Student: The target is a lipocalin-like domain-containing protein from bacteria, and the binder is a 71-residue minibinder.
Target sequence: MKNLFHSLALALVLMPAVASAQASLTPADAGDFMGTWTLTLDSPQGPFEQTLVLKDKAGKVVAEMTSQMQPDVQEVTDVSKDQESLVLKFAGNFQGNPFDAVITVSPDGADKAKVLFDINGGQFSMSGTGAKKR
Starting binder sequence: SEEEMTEEELRRARSDRFFLAVQFGGNPASGESEEEAYERMMRYLEENLPEMARLYRRYQRYLAARRRRRQ

Predicted complex (target, then binder):
Amino acid sequence: MKNLFHSLALALVLMPAVASAQASLTPADAGDFMGTWTLTLDSPQGPFEQTLVLKDKAGKVVAEMTSQMQPDVQEVTDVSKDQESLVLKFAGNFQGNPFDAVITVSPDGADKAKVLFDINGGQFSMSGTGAKKR
Amino acid sequence: SEEEMTEEELRRARSDRFFLAVQFGGNPASGESEEEAYERMMRYLEENLPEMARLYRRYQRYLAARRRRRQ
Repeated sequence: MKNLFHSLALALVLMPAVASAQASLTPADAGDFMGTWTLTLDSPQGPFEQTLVLKDKAGKVVAEMTSQMQPDVQEVTDVSKDQESLVLKFAGNFQGNPFDAVITVSPDGADKAKVLFDINGGQFSMSGTGAKKR
Repeated sequence: SEEEMTEEELRRARSDRFFLAVQFGGNPASGESEEEAYERMMRYLEENLPEMARLYRRYQRYLAARRRRRQ
């Protein structure tokens, strides 16, 4: 499934009009999402924290993610907005098994958000809250 | 045996697998093989989450045993 989308995404990247419609978010469009967020996610293994930093990289929004257990920064370049929510999409590989991830950050008051983290279309999901650092 | 797991143990191990994929399944450290990344993760778990480490190593043995039986 992901390999099929990679082939189609490559074709879409070679068609500029479509690529611009599906490209990353600009900092102006991201608005108040820009900056540093602490995500607190509930899981069967207990609550855990992730840090999400939205920053401007050459005019496009990218996200840098870290977790309590993994110090290496993971860069996410597929950042978009769906209505009022920020949507981050990335792929990973764990023990030779590819996976797809979607993080949805939905405003819930000033500097606060509701967060949903889905793996493989909801085979595993965690929900929680986000708080923006000043 | 250590190669057998109950349904409850399997459900827990599979849930742990997704949790670990969230924590460790991004880009591994540069130059690291998948086996090296796994051992780094397991060292972290043995120091910080030893019950999860024990179950997860048993789960890996379970999976390996099932592959052998299918051959």
Structures and outcomes alike are computed here, not measured: what each swap does is inferred from how a structure prediction model rates the interface. The first round is Gln60Glu, in the binder's helix 3. Would this variant bind the target less well than the running best, which for now is the starting design?

Tutor: No, it is predicted to bind about as well, so the starting design stays the running best. Binder Gln60 hydrogen-bonds to the target's Gln95, in a loop, and Glu60 keeps that bond. The two side chains are nearly the same size, and a glutamine partner can pair with either an amide or a carboxylate, which probably explains why so little changes.

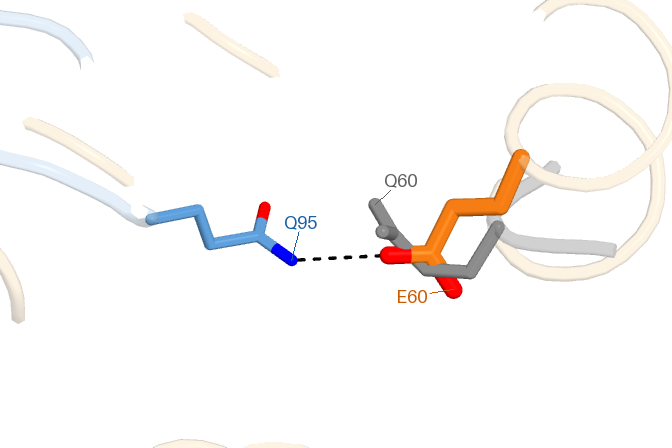
Close-up of Gln60Glu, with the old side chain in gray, the new one in orange and the target's Gln95 in blue. Here and below, any dashes link polar atoms that lie close in one sampled model; the text goes by what most predictions agree on, which may be fewer bonds.

Student: Next is Met52Ser, also in helix 3. Does it help or hurt?

Tutor: It hurts, and the predicted loss is large; Met52 stays. In the running best, Met52 lies against the target's loop residue Gln45. With Ser52, the model no longer settles on a trustworthy placement of the binder, so there are no new contacts to read. The likely reason is size: serine is too short and too polar to replace methionine's long, greasy side chain.

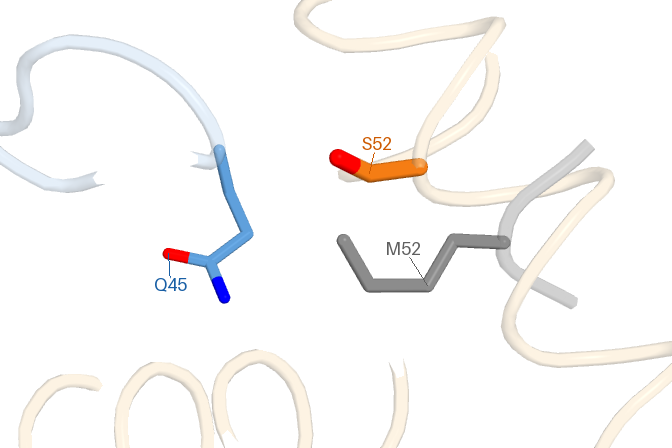
Close-up of Met52Ser, with the target's Gln45.

Student: Ala21Tyr puts a big aromatic ring in the middle of helix 1. What verdict would you give it for binding the target?

Tutor: Unfavourable: predicted binding goes down, and Ala21 stays. Ala21 is a small residue resting on two target strand residues, Phe94 and Phe99. Tyr21 still touches Phe94 but trades Phe99 for Ile119. Nearby, the backbone of binder Val22 gains a hydrogen bond to Gln50, while binder Ser15 loses its hydrogen bond to Gln45. My inference is that the space here suits a small side chain, and the larger ring disturbs its neighbours.

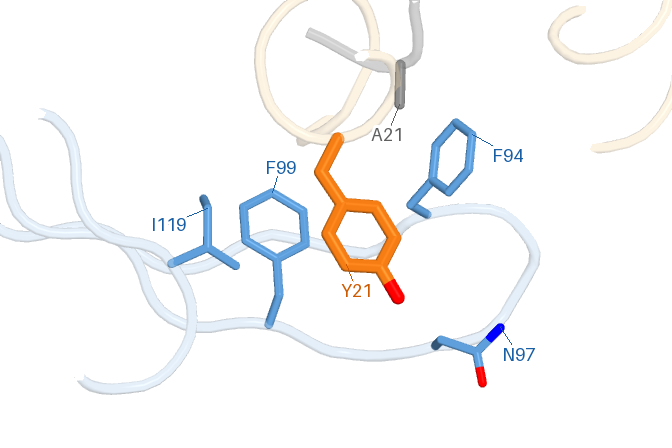
Close-up of Ala21Tyr, with the target's Phe94, Asn97, Phe99 and Ile119.

Student: On to helix 2, with Arg40Leu. Following it, how does the binder compare with the running best in its binding to the target?

Tutor: It is predicted to bind far worse, so Arg40 stays. Arg40 hydrogen-bonds to the target's Gln70, in a loop. Leucine has no group that can make such a bond, and the model finds no reliable arrangement of the complex. Losing the polar, charged end of arginine is the plausible cause.

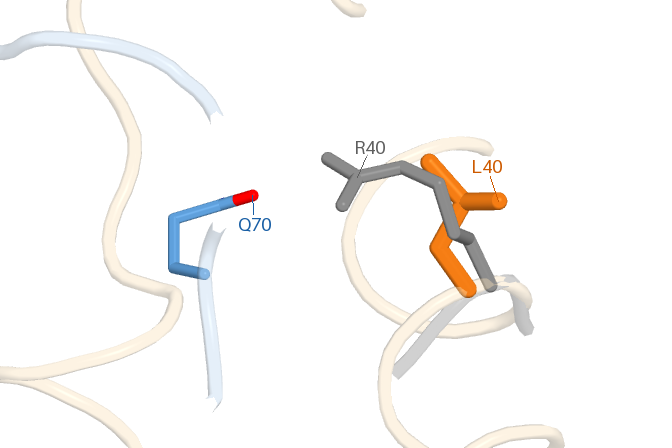
Close-up of Arg40Leu, the variant laid onto the earlier design's pose, with the target's Gln70.

Student: Arg40Met keeps a long, flexible chain at the same position but drops the charge. Which direction does predicted binding move?

Tutor: Downward, and again by a large margin; Arg40 stays. Here too the model gives no dependable pose, so the variant's contacts can't be compared one by one. Methionine is longer than leucine but equally uncharged. That two different greasy side chains both fail suggests that what matters at position 40 is arginine's polar, charged group, not just its reach.

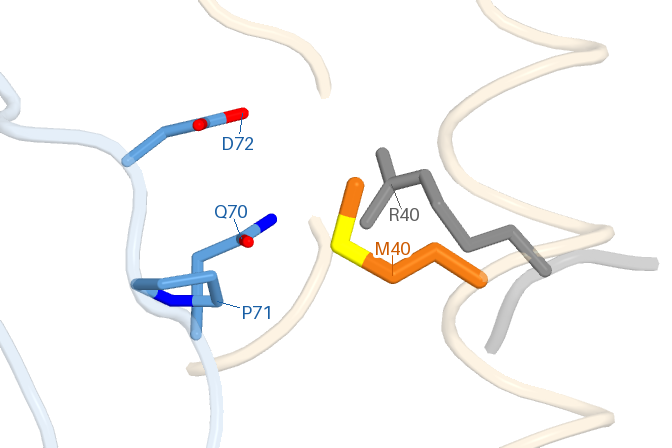
Close-up of Arg40Met, the variant laid onto the earlier design's pose, with the target's Gln70, Pro71 and Asp72.

Student: Back to position 52 with Met52Thr, slightly bulkier than serine. Is this binder a worse binder than the running best?

Tutor: Yes, it is predicted to bind worse, though the drop isn't as severe as serine's, and Met52 stays. Thr52 keeps only a faint touch on the target's Gln45. Elsewhere, binder Tyr44 gains a hydrogen bond to Gln68, while binder Ser15 loses its own to Gln45. Threonine is still much shorter than methionine, so the same shortage of greasy reach probably applies.

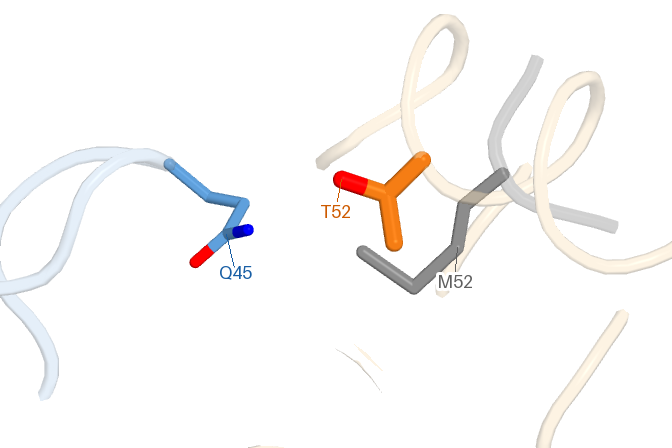
Close-up of Met52Thr, with the target's Gln45.

Student: Met41Gln, in helix 2, swaps a greasy side chain for a polar one of similar length. Would it bind the target less well than the running best?

Tutor: Yes, less well by the prediction, so Met41 stays. Met41 sits on the target's Phe94. Gln41 still does, and it adds a hydrogen bond to Gln95. Binder Arg17 also picks up a hydrogen bond to Asn97, and the backbone of Val22 one to Gln50. So the contact list grows while the predicted binding falls. One possible reason is that a polar amide is a poorer partner for an aromatic ring than methionine is, but the contacts alone don't settle it.

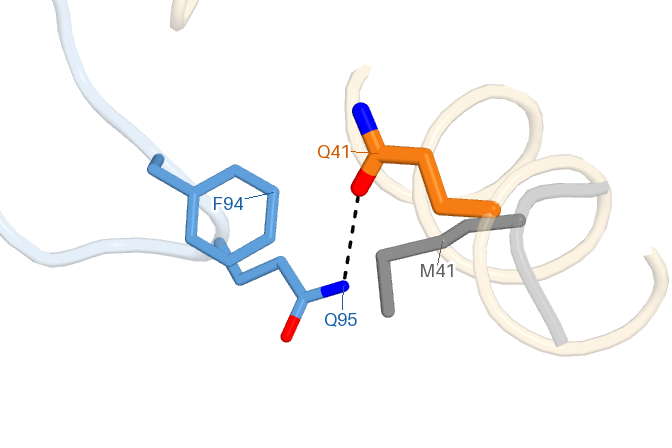
Close-up of Met41Gln, with the target's Phe94 and Gln95.

Student: Ser15Asn is near the start of helix 1. Does it help or hurt?

Tutor: It hurts, by the prediction, and Ser15 stays. Ser15 hydrogen-bonds to the target's Gln45. Asn15 gives that up and rests on Phe124, a strand residue. There are gains nearby: Tyr44 bonds to Gln68, and Leu49 reaches Phe48. But binder Phe19 loses Gln45, and Val22 loses Phe48. The likely trouble is that a neutral, polar amide gains little from lying against an aromatic ring.

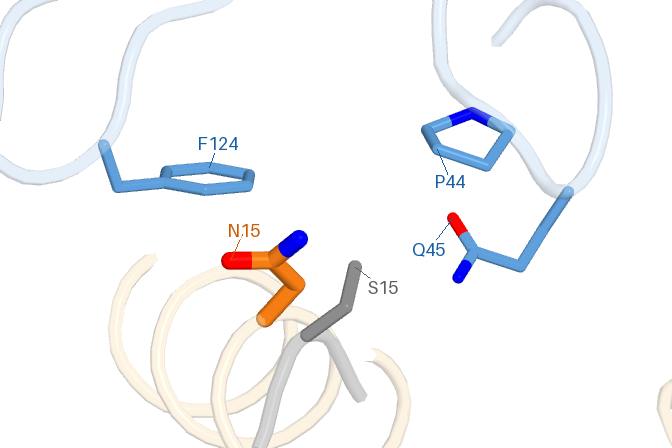
Close-up of Ser15Asn, with the target's Pro44, Gln45 and Phe124.

Student: Ala37Arg, in helix 2, changes a residue with no steady contact to the target. What verdict would you give it?

Tutor: Favourable: predicted binding goes up, and Arg37 is carried forward. The contacts don't explain why. Arg37 has no steady target contact either, and the one change listed elsewhere looks unhelpful: binder Glu32 now lies near the target's Asp72, and both are negative. The swap does add a positive charge to the binder, but whether that is the cause stays open.

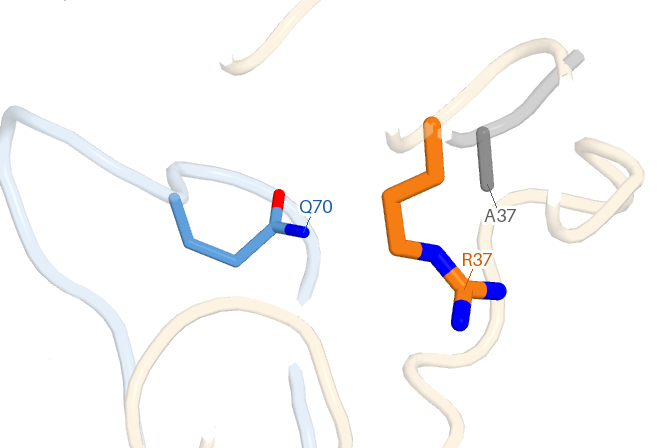
Close-up of Ala37Arg, with the target's Gln70.

Student: Met52Thr comes round again, this time with Arg37 in place. How does the binder now compare with the running best in its binding to the target?

Tutor: It is predicted to bind worse, so Met52 stays. As before, Thr52 scarcely reaches the target's Gln45. This time the accompanying loss is the hydrogen bond between binder Arg40 and Gln70. The side effects differ between the two backgrounds, but the weakened contact at Gln45 is common to both, which fits the idea that position 52 needs a long, greasy side chain.

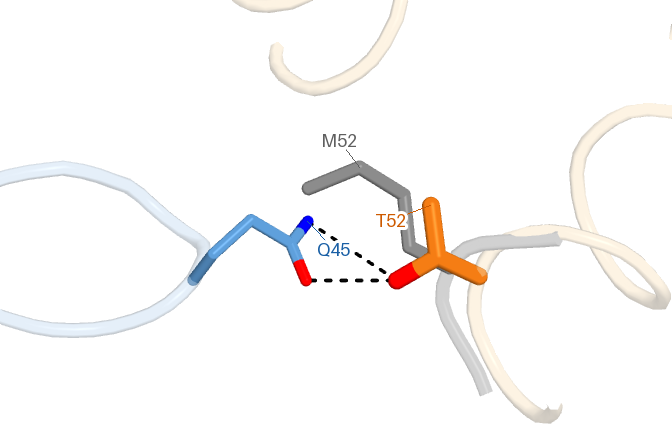
Close-up of Met52Thr in the Arg37 background, with the target's Gln45.

Student: Ser15Asp returns to the start of helix 1, now with a negative charge. Which direction does predicted binding move?

Tutor: Upward: binding is predicted to improve, and Asp15 joins Arg37 in the running best. In the Arg37 background, Ser15 only grazes the target's Pro44 and Phe124. Asp15 rests more firmly on both, and binder Phe24 gains contact with Gln70. Asparagine, almost the same size, also lay on Phe124 and did worse, so size alone isn't the answer. The charge may matter, but asparagine was tried before Arg37 arrived, so the comparison isn't clean.

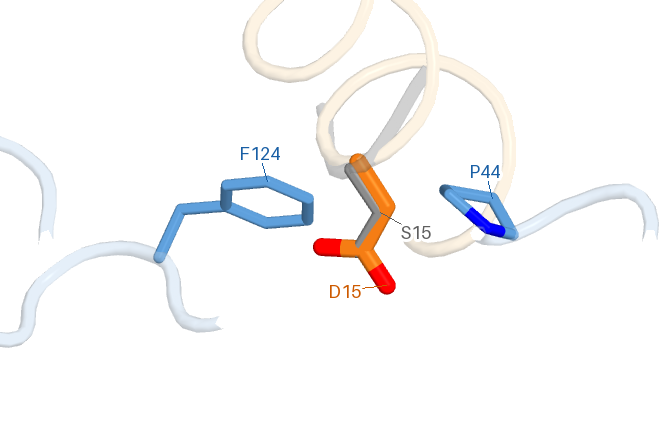
Close-up of Ser15Asp, with the target's Pro44 and Phe124.

Student: Phe19Trp, in helix 1, replaces one aromatic side chain with a larger one. Is the result a worse binder than the running best?

Tutor: Yes, far worse by the prediction, so Phe19 stays. Phe19 is buried among the target's Ser43, Pro44, Phe48, Met69, Phe124 and Met126. Trp19 keeps only Phe48 from that set and adds Gln45. Binder Arg40 gains a hydrogen bond to the backbone of Met69, while Phe24 loses Gln70. The bulkier ring system probably doesn't fit the space that phenylalanine fills.

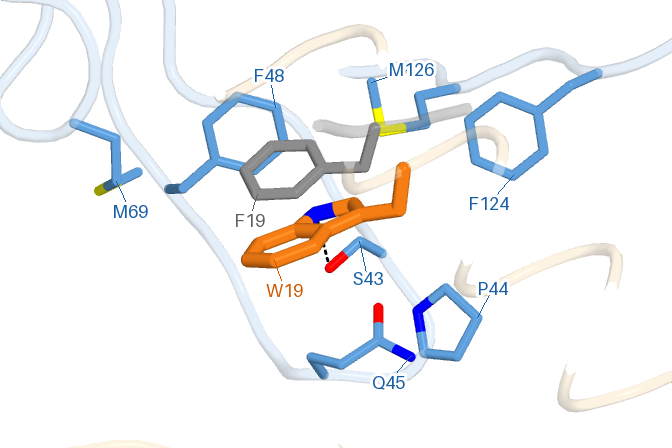
Close-up of Phe19Trp, with the target's Ser43, Pro44, Gln45, Phe48, Met69, Phe124 and Met126.

Student: Phe24Met is at the end of helix 1. Would it bind the target less well than the running best?

Tutor: Yes, less well, the model predicts, and Phe24 stays. Phe24 lies across the target's Met69, Gln70 and Phe94. Met24 keeps Met69 and Phe94, and meets Gln70 only through a backbone hydrogen bond. The surroundings shift as well: Arg37 gains a bond to the backbone of Asn93, but Asp16 loses Gln45 and Gly25 loses its backbone pairing with Asn93. Losing a flat aromatic ring is a reasonable explanation.

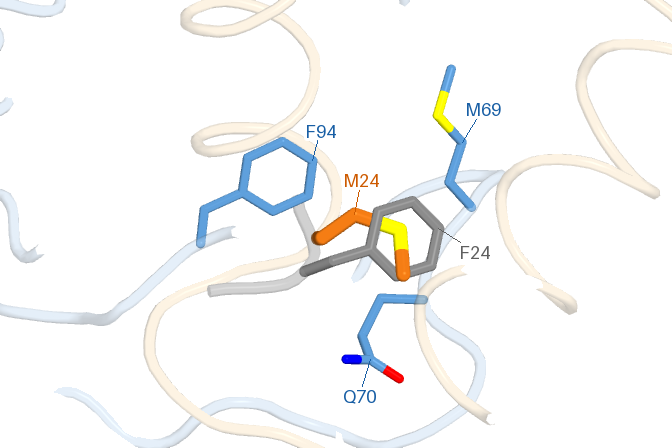
Close-up of Phe24Met, with the target's Met69, Gln70 and Phe94.

Student: Val22Ser, in helix 1, puts a small polar residue where a greasy one faces target strands. Does it help or hurt?

Tutor: It helps, by the prediction, and Ser22 is carried forward with Arg37 and Asp15. That is surprising from the contacts: Val22 touches the target's Phe117 and Ile119, and Ser22 keeps only Phe117. Nothing listed is gained in return, so the contacts don't explain the improvement.

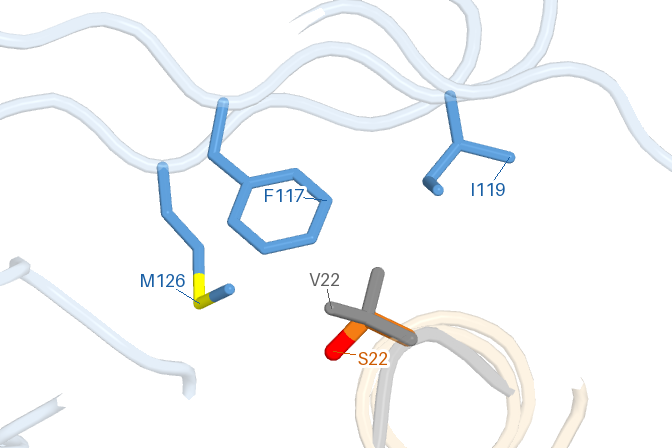
Close-up of Val22Ser, with the target's Phe117, Ile119 and Met126.

Student: Phe24Trp keeps an aromatic side chain at position 24 but enlarges it. What verdict would you give it?

Tutor: Neutral: predicted binding is flat, and Phe24 stays. Trp24 holds all three of phenylalanine's partners, Met69, Gln70 and Phe94. Binder Leu20 also reaches Met69, and Pro28 reaches Gln70 and Asp72, yet these extras bring no predicted gain. Since methionine did worse here, an aromatic ring seems to be what counts.

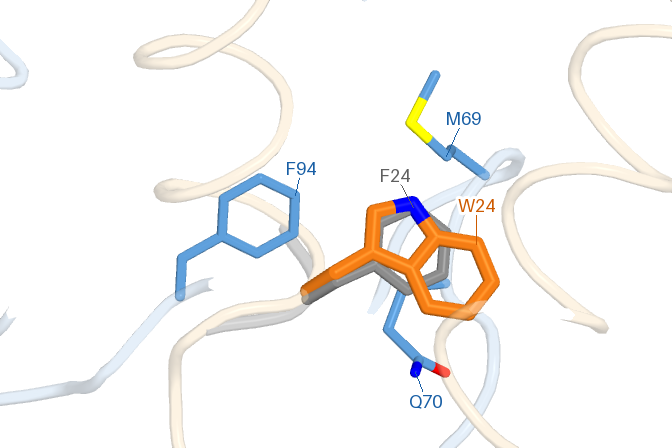
Close-up of Phe24Trp, with the target's Met69, Gln70 and Phe94.

Student: Phe19Trp is tried again, now with Ser22 nearby. How does the binder compare with the running best in its binding to the target?

Tutor: It is predicted to bind comparably, so Phe19 stays. This time Trp19 keeps Ser43, Pro44, Phe48, Met69 and Met126, adds Gln45, and loses only Phe124. Leu20 gains Met69, and Gln60 bonds to Gln95. The running best differs from the earlier one only by Ser22 in place of Val22, so the smaller neighbour may leave room for the larger ring.

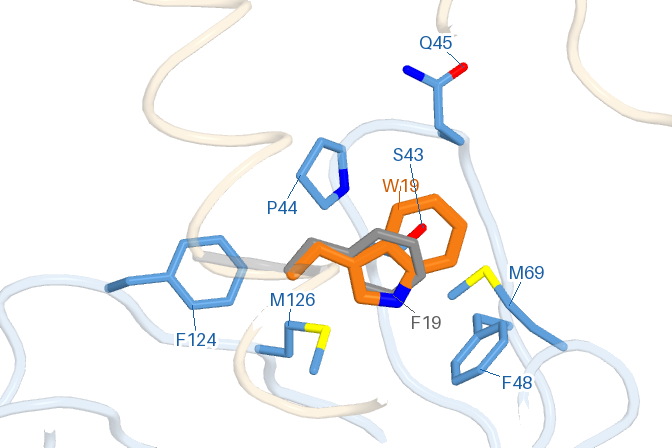
Close-up of Phe19Trp in the Ser22 background, with the target's Ser43, Pro44, Gln45, Phe48, Met69, Phe124 and Met126.

Student: So which design is the overall best?

Tutor: The one carrying Ala37Arg, Ser15Asp and Val22Ser, predicted to bind far better than the start.
Final binder sequence: SEEEMTEEELRRARDDRFFLASQFGGNPASGESEEERYERMMRYLEENLPEMARLYRRYQRYLAARRRRRQ

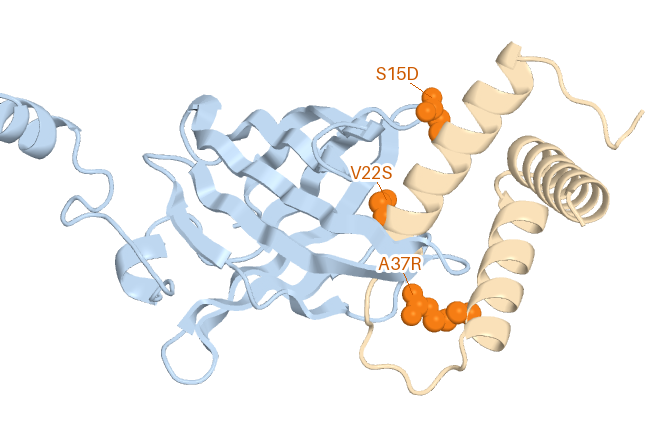
The whole final complex, with the target in pale blue, the binder in pale orange and the side chains that differ from the start shown as orange spheres.

Student: What does this target want from a binder?

Tutor: The predictions favor a helix 1 that lays greasy and aromatic side chains on the target's strands and the loop around Met69. Phe19 and Phe24 carry much of that. Position 24 wants an aromatic ring, either phenylalanine or tryptophan; position 19 takes phenylalanine safely, and tryptophan only alongside Ser22. Position 21 looks best small, since tyrosine lowers the prediction.

Around that core, polar partners matter. Arg40 is the clearest case: in the final model it hydrogen-bonds to the target's Gln70 and forms a salt bridge with Asp72, and both uncharged replacements fail badly. Tyr56 meets Gln95, as Gln60 can, with glutamate doing equally well at 60. Met52 and Met41 should stay long and greasy, against Gln45 and Phe94.

Avoid short side chains at 52, greasy ones at 40, and glutamine at 41. Aspartate is favored at 15 and asparagine is not, though they were tried in different backgrounds. Arg37 and Ser22 are favored too, but for reasons the contacts don't show, so treat them as observations about this design, not general rules. And a longer contact list is no guarantee: Met41Gln gains hydrogen bonds and is still predicted to bind worse.